# A helical minibinder against NirD

The starting design was a 63-residue minibinder that laid two helices across strands and loops of NirD, the small subunit of nitrite reductase. All structures and all shifts in binding described here were computed, not measured.

Target sequence: MWQKVATISEIEEGQAKPVDAGGKPVALFKVEGQFYALDNTCPHRGGPLGEGYLKGTEVTCPWHAWTFDVKTGACQGIPGVKQATFPVKIEGDDVLVDV

Starting binder: SLLEEIERRFKEAKAGFDEIEAILEERAKTSPEAKEILEFYLDGTAEITQAKFKIMKILQRLQ

Modelled complex:
């Protein structure tokens, strides 16, 4: 189900932002003009990925530095660990996430 | 660059922190004391991660 989580102007290039998608915590990212979304809850200990450090396509969790590819959810250096991803689309000025 | 070198050094430190965490996790399966130690350890490494972010953000301004 598509949920409005932000307007385009709320997210700058290279920014990570925690957002609410109909009650589900989602981490929203803008990279090279494209938006990506991960489950906000880090699988390690629950840290908020949307408050993480975004460099290129990789976000680092602010709690214990677990790092994920924002496009694929793949965890750096840990095979078999993958964060859930969600589709993102733009309608007018609205950013929507399908959760 | 200075930013790349600092990032490399933090990655090396994180590898060491992860190794210690894995040891504590294994012991915590059967030891309440080790479980308590693990919790304090994770609190400490979380503080180190916050400090790392602060340092990285400041150093990016040198670019």
């Amino acid at each position: 189900m598509w949920q409005k989580v932000a307007t385009i102007s709320e997210i700058e290039e290279g920014q990570a932002k925690p957002v609410d998608a109909g009650g589900k915590p989602v981490a929203l990212f803008k990279v090279e003009g494209q938006f990506y979304a991960l489950d906000n809850t880090c699988p390690h200990r629950g840290g908020p990925l949307g408050e993480g450090y975004l460099k290129g396509t990789e976000v680092t969790c602010p709690w214990h530095a677990w790092t994920f590819d924002v496009k694929t959810g793949a965890c750096q250096g840990i095979p078999g660990v993958k964060q859930a991803t969600f589709p993102v689309k733009i309608e007018g000025d609205d950013v929507l996430v399908d959760v | 660059s200075l930013l790349e070198e600092i990032e490399r050094r933090f990655k090396e430190a994180k590898a060491g922190f992860d190794e210690i965490e894995a040891i504590l996790e294994e012991r915590a399966k059967t030891s309440p004391e080790a479980k308590e130690i693990l919790e304090f350890y994770l609190d400490g490494t979380a503080e180190i991660t916050q400090a790392k972010f602060k340092i990285m953000k400041i150093l990016q301004r040198l670019q």

Helix 2 supplied much of the interface. Its L42, A46, T49 and Q50 lined the target's P62–W63–H64 loop, F53 lay against target G52, Y53, T60, C61 and P62, and M56 and Q60 met target Y53. From helix 1, K14 rested on target A65 and W66, E7 formed a salt bridge with target K55, and E21 and E25 paired with target R45.

## E21D

The helix 1 change E21D was predicted to destabilize the complex. The glutamate had hydrogen-bonded to target H44 and paired with target R45. Aspartate keeps the charge but is one methylene shorter, so reach may have mattered, although the variant could not be placed reliably on the target.

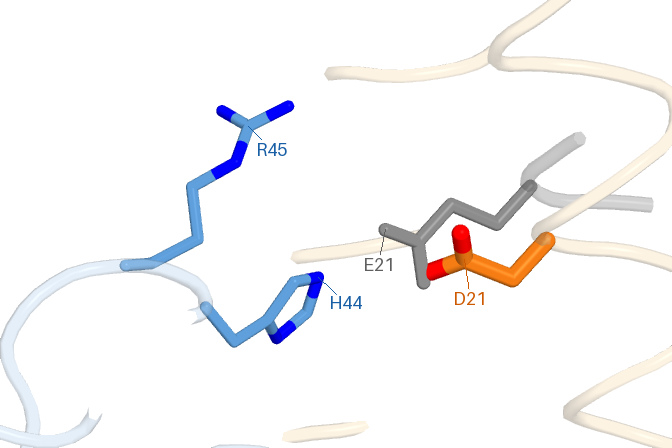
Binder change E21D beside target H44 and R45, with the old side chain in gray, the new one in orange and target residues in blue. In every panel, a dashed line is a polar contact in that particular model; the description keeps to bonds found in a majority of the models.

## L38E and L42N

Predicted binding was weaker with L38E and L42N in helix 2. L38 had only grazed target R45, whereas L42 had packed against target R45 and H64, with a backbone hydrogen bond to the latter. No dependable binding mode emerged. Losing the nonpolar surface of L42 is a plausible cause, but the two changes were not separated.

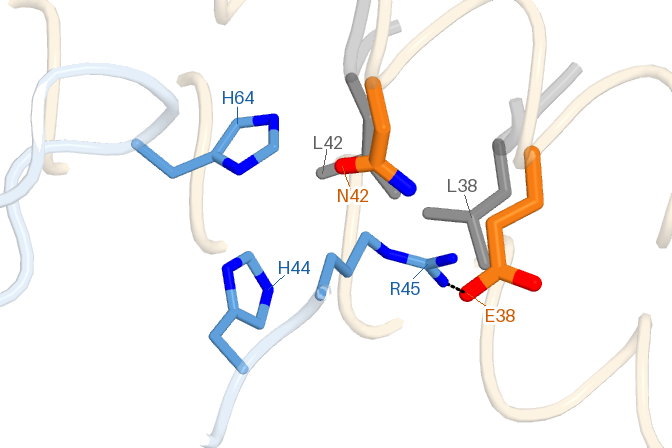
L42N and L38E near target H44, R45 and H64.

## E7A and F53N

The calculation disfavored E7A with F53N. Alanine removed the charge that had paired with target K55, while asparagine put a small polar amide where a ring had covered the patch around target Y53 and P62. Either loss could have been responsible, and the new contacts remained uncertain.

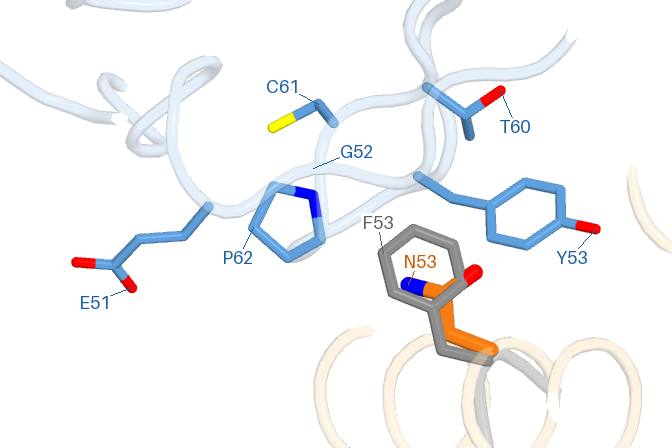
F53N, overlaid on the earlier design's pose, with target E51, G52, Y53, T60, C61 and P62.

## E7V and E25L

The variant carrying E7V and E25L underperformed in silico. These helix 1 glutamates had formed salt bridges with target K55 and R45, respectively. Hydrocarbon side chains cannot complement those positive charges, which may explain the result, though the model settled on no clear arrangement.

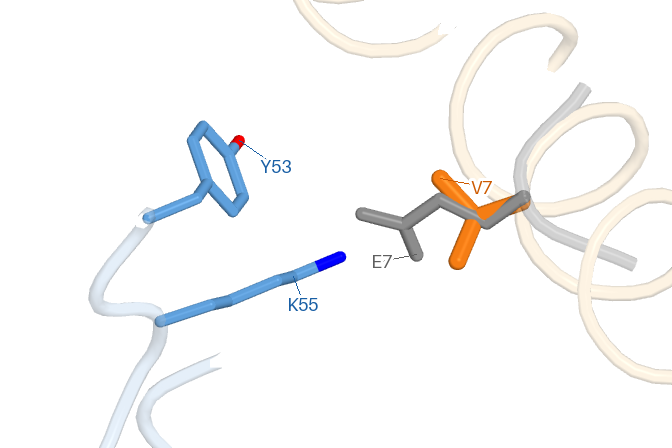
E7V beside target Y53 and K55.

## Q50F and M56I

For Q50F with M56I, the predicted effect was negative. Q50 had hydrogen-bonded to the backbone of target P62, which a phenylalanine side chain cannot do. M56 had leaned on target Y53, where a shorter, branched isoleucine might fit less well. Without a trustworthy pose, both explanations stayed tentative.

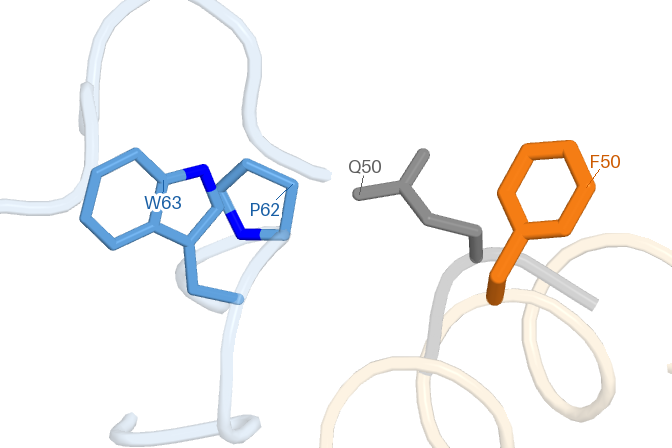
Q50F next to target P62 and W63.

## E7Q and F53A

Together, E7Q and F53A were predicted to destabilize the complex. Glutamine kept the size of E7 but not the charge that attracted target K55. Alanine stripped away the ring that had reached from target Y53 to P62, presumably leaving that surface poorly covered. How this variant would sit was unresolved.

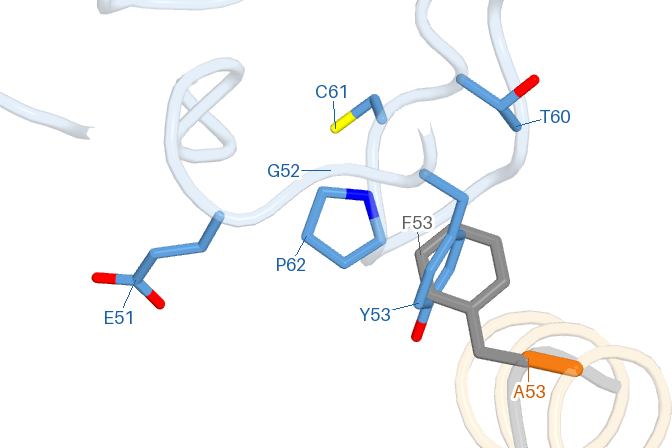
F53A with target E51, G52, Y53, T60, C61 and P62.

## A46G and F53K

A46G combined with F53K gave weaker predicted binding. Glycine removed the methyl group that had touched target W63, and it also tends to loosen helices. Lysine brought a charge to the largely nonpolar patch under binder F53. Either could have been costly, but the modelled placement was too uncertain to tell.

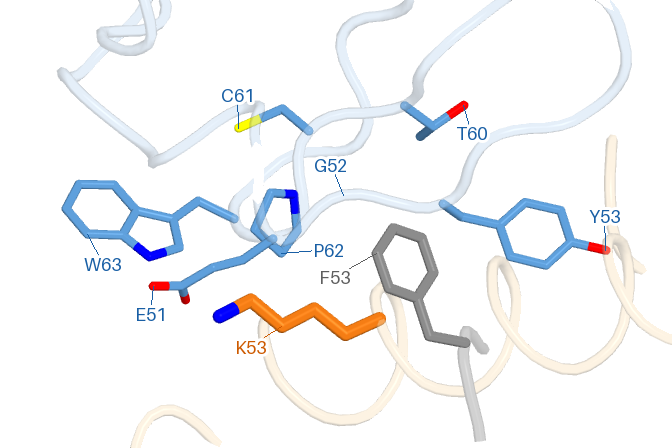
F53K, superimposed on the earlier design's pose, with target E51, G52, Y53, T60, C61, P62 and W63.

## T49E and M56Q

T49E with M56Q was disfavored by the calculation, so the starting design remained the running best. T49 had nestled against target P62, W63 and A65 and hydrogen-bonded to the W63 backbone. A longer, charged glutamate probably suited that site poorly, while glutamine at 56 offered target Y53 a more polar partner than methionine. No reliable structure was available to check either idea.

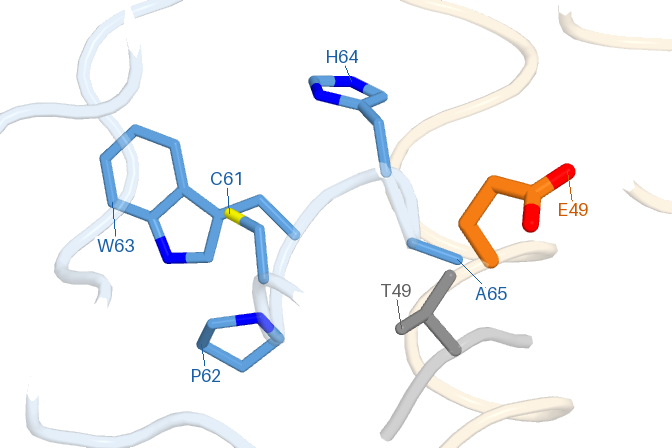
T49E against target C61, P62, W63, H64 and A65.

## T45F and Q60R

Predicted binding was far stronger with T45F and Q60R, and this variant became the running best. T45 had only brushed target W63 and H64, but phenylalanine packed against H64. Farther along helix 2, arginine preserved the hydrogen bond and packing that glutamine had made with target Y53.

Other binder residues engaged as well: A46 gained a main-chain hydrogen bond with target W63, Q50 packed against target P62, and K57 against target Y53. The larger side chains may have seated the whole helix better, though neither change can be credited alone.

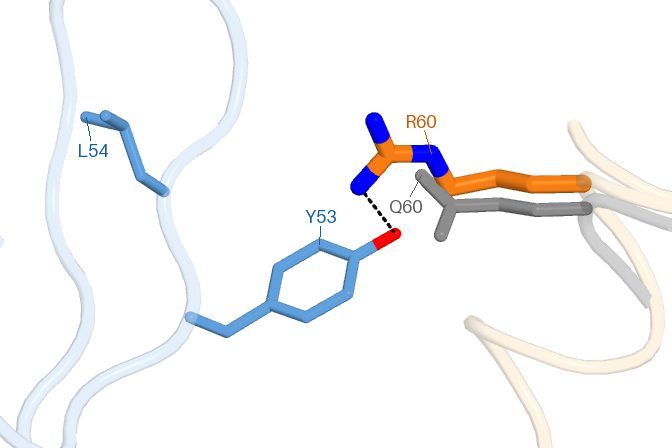
Q60R beside target Y53 and L54.

## E7I and K14M

Added to the new running best, E7I and K14M had a strongly negative predicted effect. E7 had paired with target K55, and K14 had lain against target A65. Both charged residues became nonpolar, and the binder no longer had a well-defined position. The lost salt bridge may have contributed, but E7 was never changed by itself.

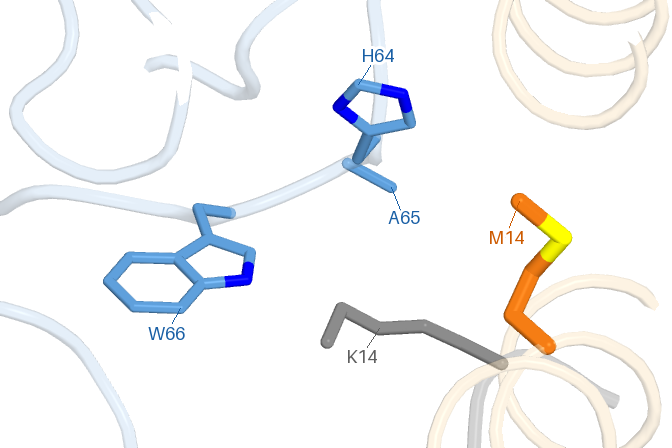
K14M near target H64, A65 and W66.

## E21D and Q50R

E21D with Q50R underperformed in silico by a wide margin. Aspartate kept the hydrogen bond to target H44 but lost the salt bridge to target R45. Arginine at 50 hardly reached target P62, where glutamine had packed. Since E21D had been disfavored alone, it probably accounted for part of the loss.

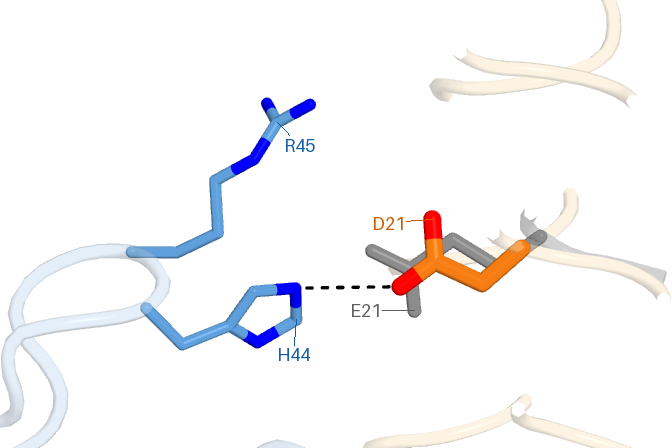
E21D with target H44 and R45.

## Q50R and R60D

The pair Q50R and R60D was predicted to destabilize the complex. R50 made only glancing contact with target P62 and W63. D60 still hydrogen-bonded to target Y53 but no longer lay against it. Both positions thus gave up packing, suggesting that the hydrogen bond was only part of what a longer side chain at 60 provided.

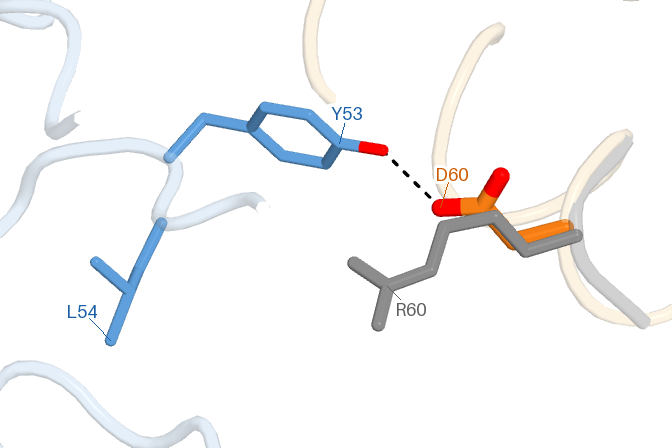
R60D beside target Y53 and L54.

## T49V

The single change T49V weakened predicted binding. Valine has nearly the shape of threonine, with a methyl group in place of the hydroxyl. It kept the packing against target P62, W63 and A65 and added H64, yet the hydrogen bond to the W63 backbone disappeared, as did the packing of binder Q50 on target P62. The hydroxyl appeared to be worth more than the extra nonpolar contact.

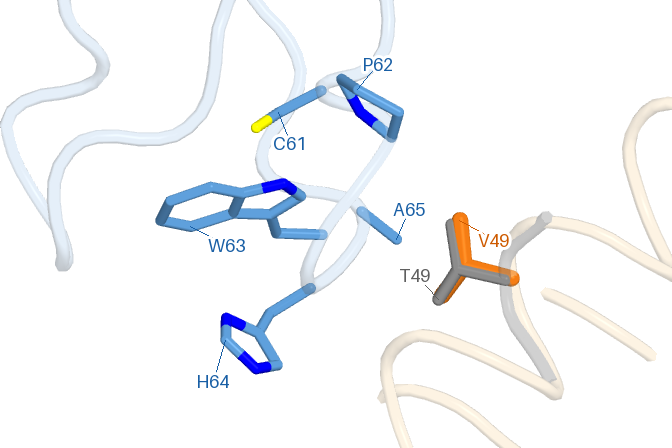
T49V among target C61, P62, W63, H64 and A65.

## F17H and E47K

The calculation favored F17H in helix 1 with E47K in helix 2, and both were carried forward. Neither position touched the target consistently, before or after. Elsewhere, binder E7 gained packing and a hydrogen bond with target Y53, and R60 bonded to the backbone of target L54, while E21 lost its salt bridge with target R45. The effect may have been indirect, as contacts at the changed positions did not explain it.

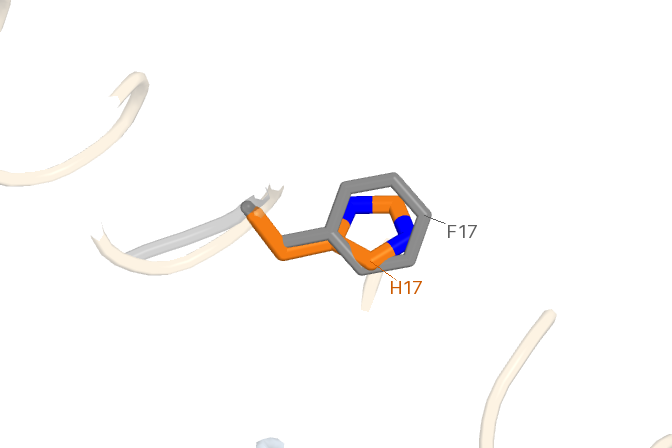
F17H, with no target residue near enough to be drawn.

## F53I

F53I outperformed the running best in silico and replaced it. Isoleucine kept the packing against target Y53 and P62 but gave up G52, T60 and C61. Binder F10 now reached target T60, A46 met target H64, and Q50 formed a main-chain hydrogen bond with target P62. In exchange, L42 lost its packing on target R45, and A46 its main-chain bond to target W63.

A compact hydrophobic side chain may have let the helices settle differently while still covering the patch. Asparagine, alanine and lysine would offer less suitable cover, although each had been tested alongside another change.

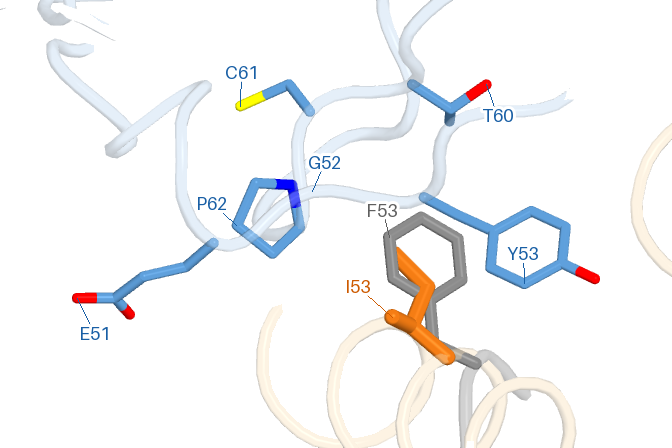
F53I with target E51, G52, Y53, T60, C61 and P62.

## I6V and T49V

With I6V and T49V, the predicted effect was negative. Position 6 in helix 1 had no lasting target contact in either form. V49 packed against target P62, W63 and A65 but again lacked the bond to the W63 backbone. Binder K14 gained a hydrogen bond to the backbone of target H64, but A46 lost its packing on H64, and Q50 and R60 lost their bonds to the backbones of target P62 and G14. The earlier single change pointed to T49V as the likelier cause.

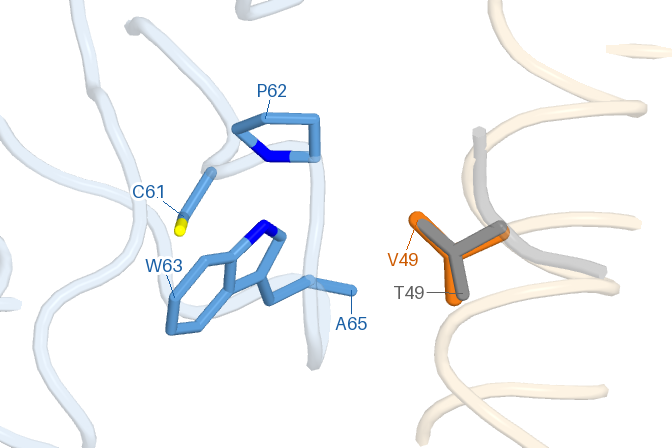
T49V beside target C61, P62, W63 and A65.

## The final design and what NirD wants

The best design overall carried F17H, T45F, E47K, F53I and Q60R. Its predicted binding was far stronger than that of the start, and its interface was modelled with confidence.

Final binder: SLLEEIERRFKEAKAGHDEIEAILEERAKTSPEAKEILEFYLDGFAKITQAKIKIMKILRRLQ

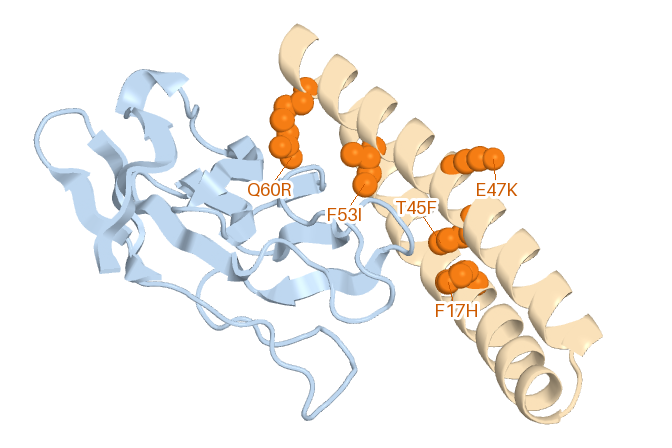
The whole final complex, with the target in pale blue, the binder in pale orange and side chains that differ from the start as orange spheres.

The predictions favored a helix fitted closely along the target's P62–H64 loop, with leucine at binder position 42, phenylalanine at 45, alanine at 46 and glutamine at 50. The clearest preference there was for threonine at 49, which combined packing with a hydrogen bond to the target backbone. Around target Y53, they favored isoleucine over phenylalanine at binder position 53, together with the long side chains of M56, K57 and R60. The last two both packed against the tyrosine and bonded to the target backbone.

On helix 1, the favored design kept glutamates at 7, for target K55 and Y53, and at 21, for target H44, while F10 covered target T60 and K14 covered A65 and W66. Target R45 ended up paired with binder E39 of helix 2. Binder H17 and K47 were favored as a pair despite lacking steady target contacts.

The calculations argued most directly against shortening binder E21 or removing the hydroxyl of T49. On the less certain evidence of paired changes, they also disfavored neutralizing E7, making L42 polar, enlarging Q50, placing a tiny, polar or charged residue at 53, and putting a short acidic residue at 60.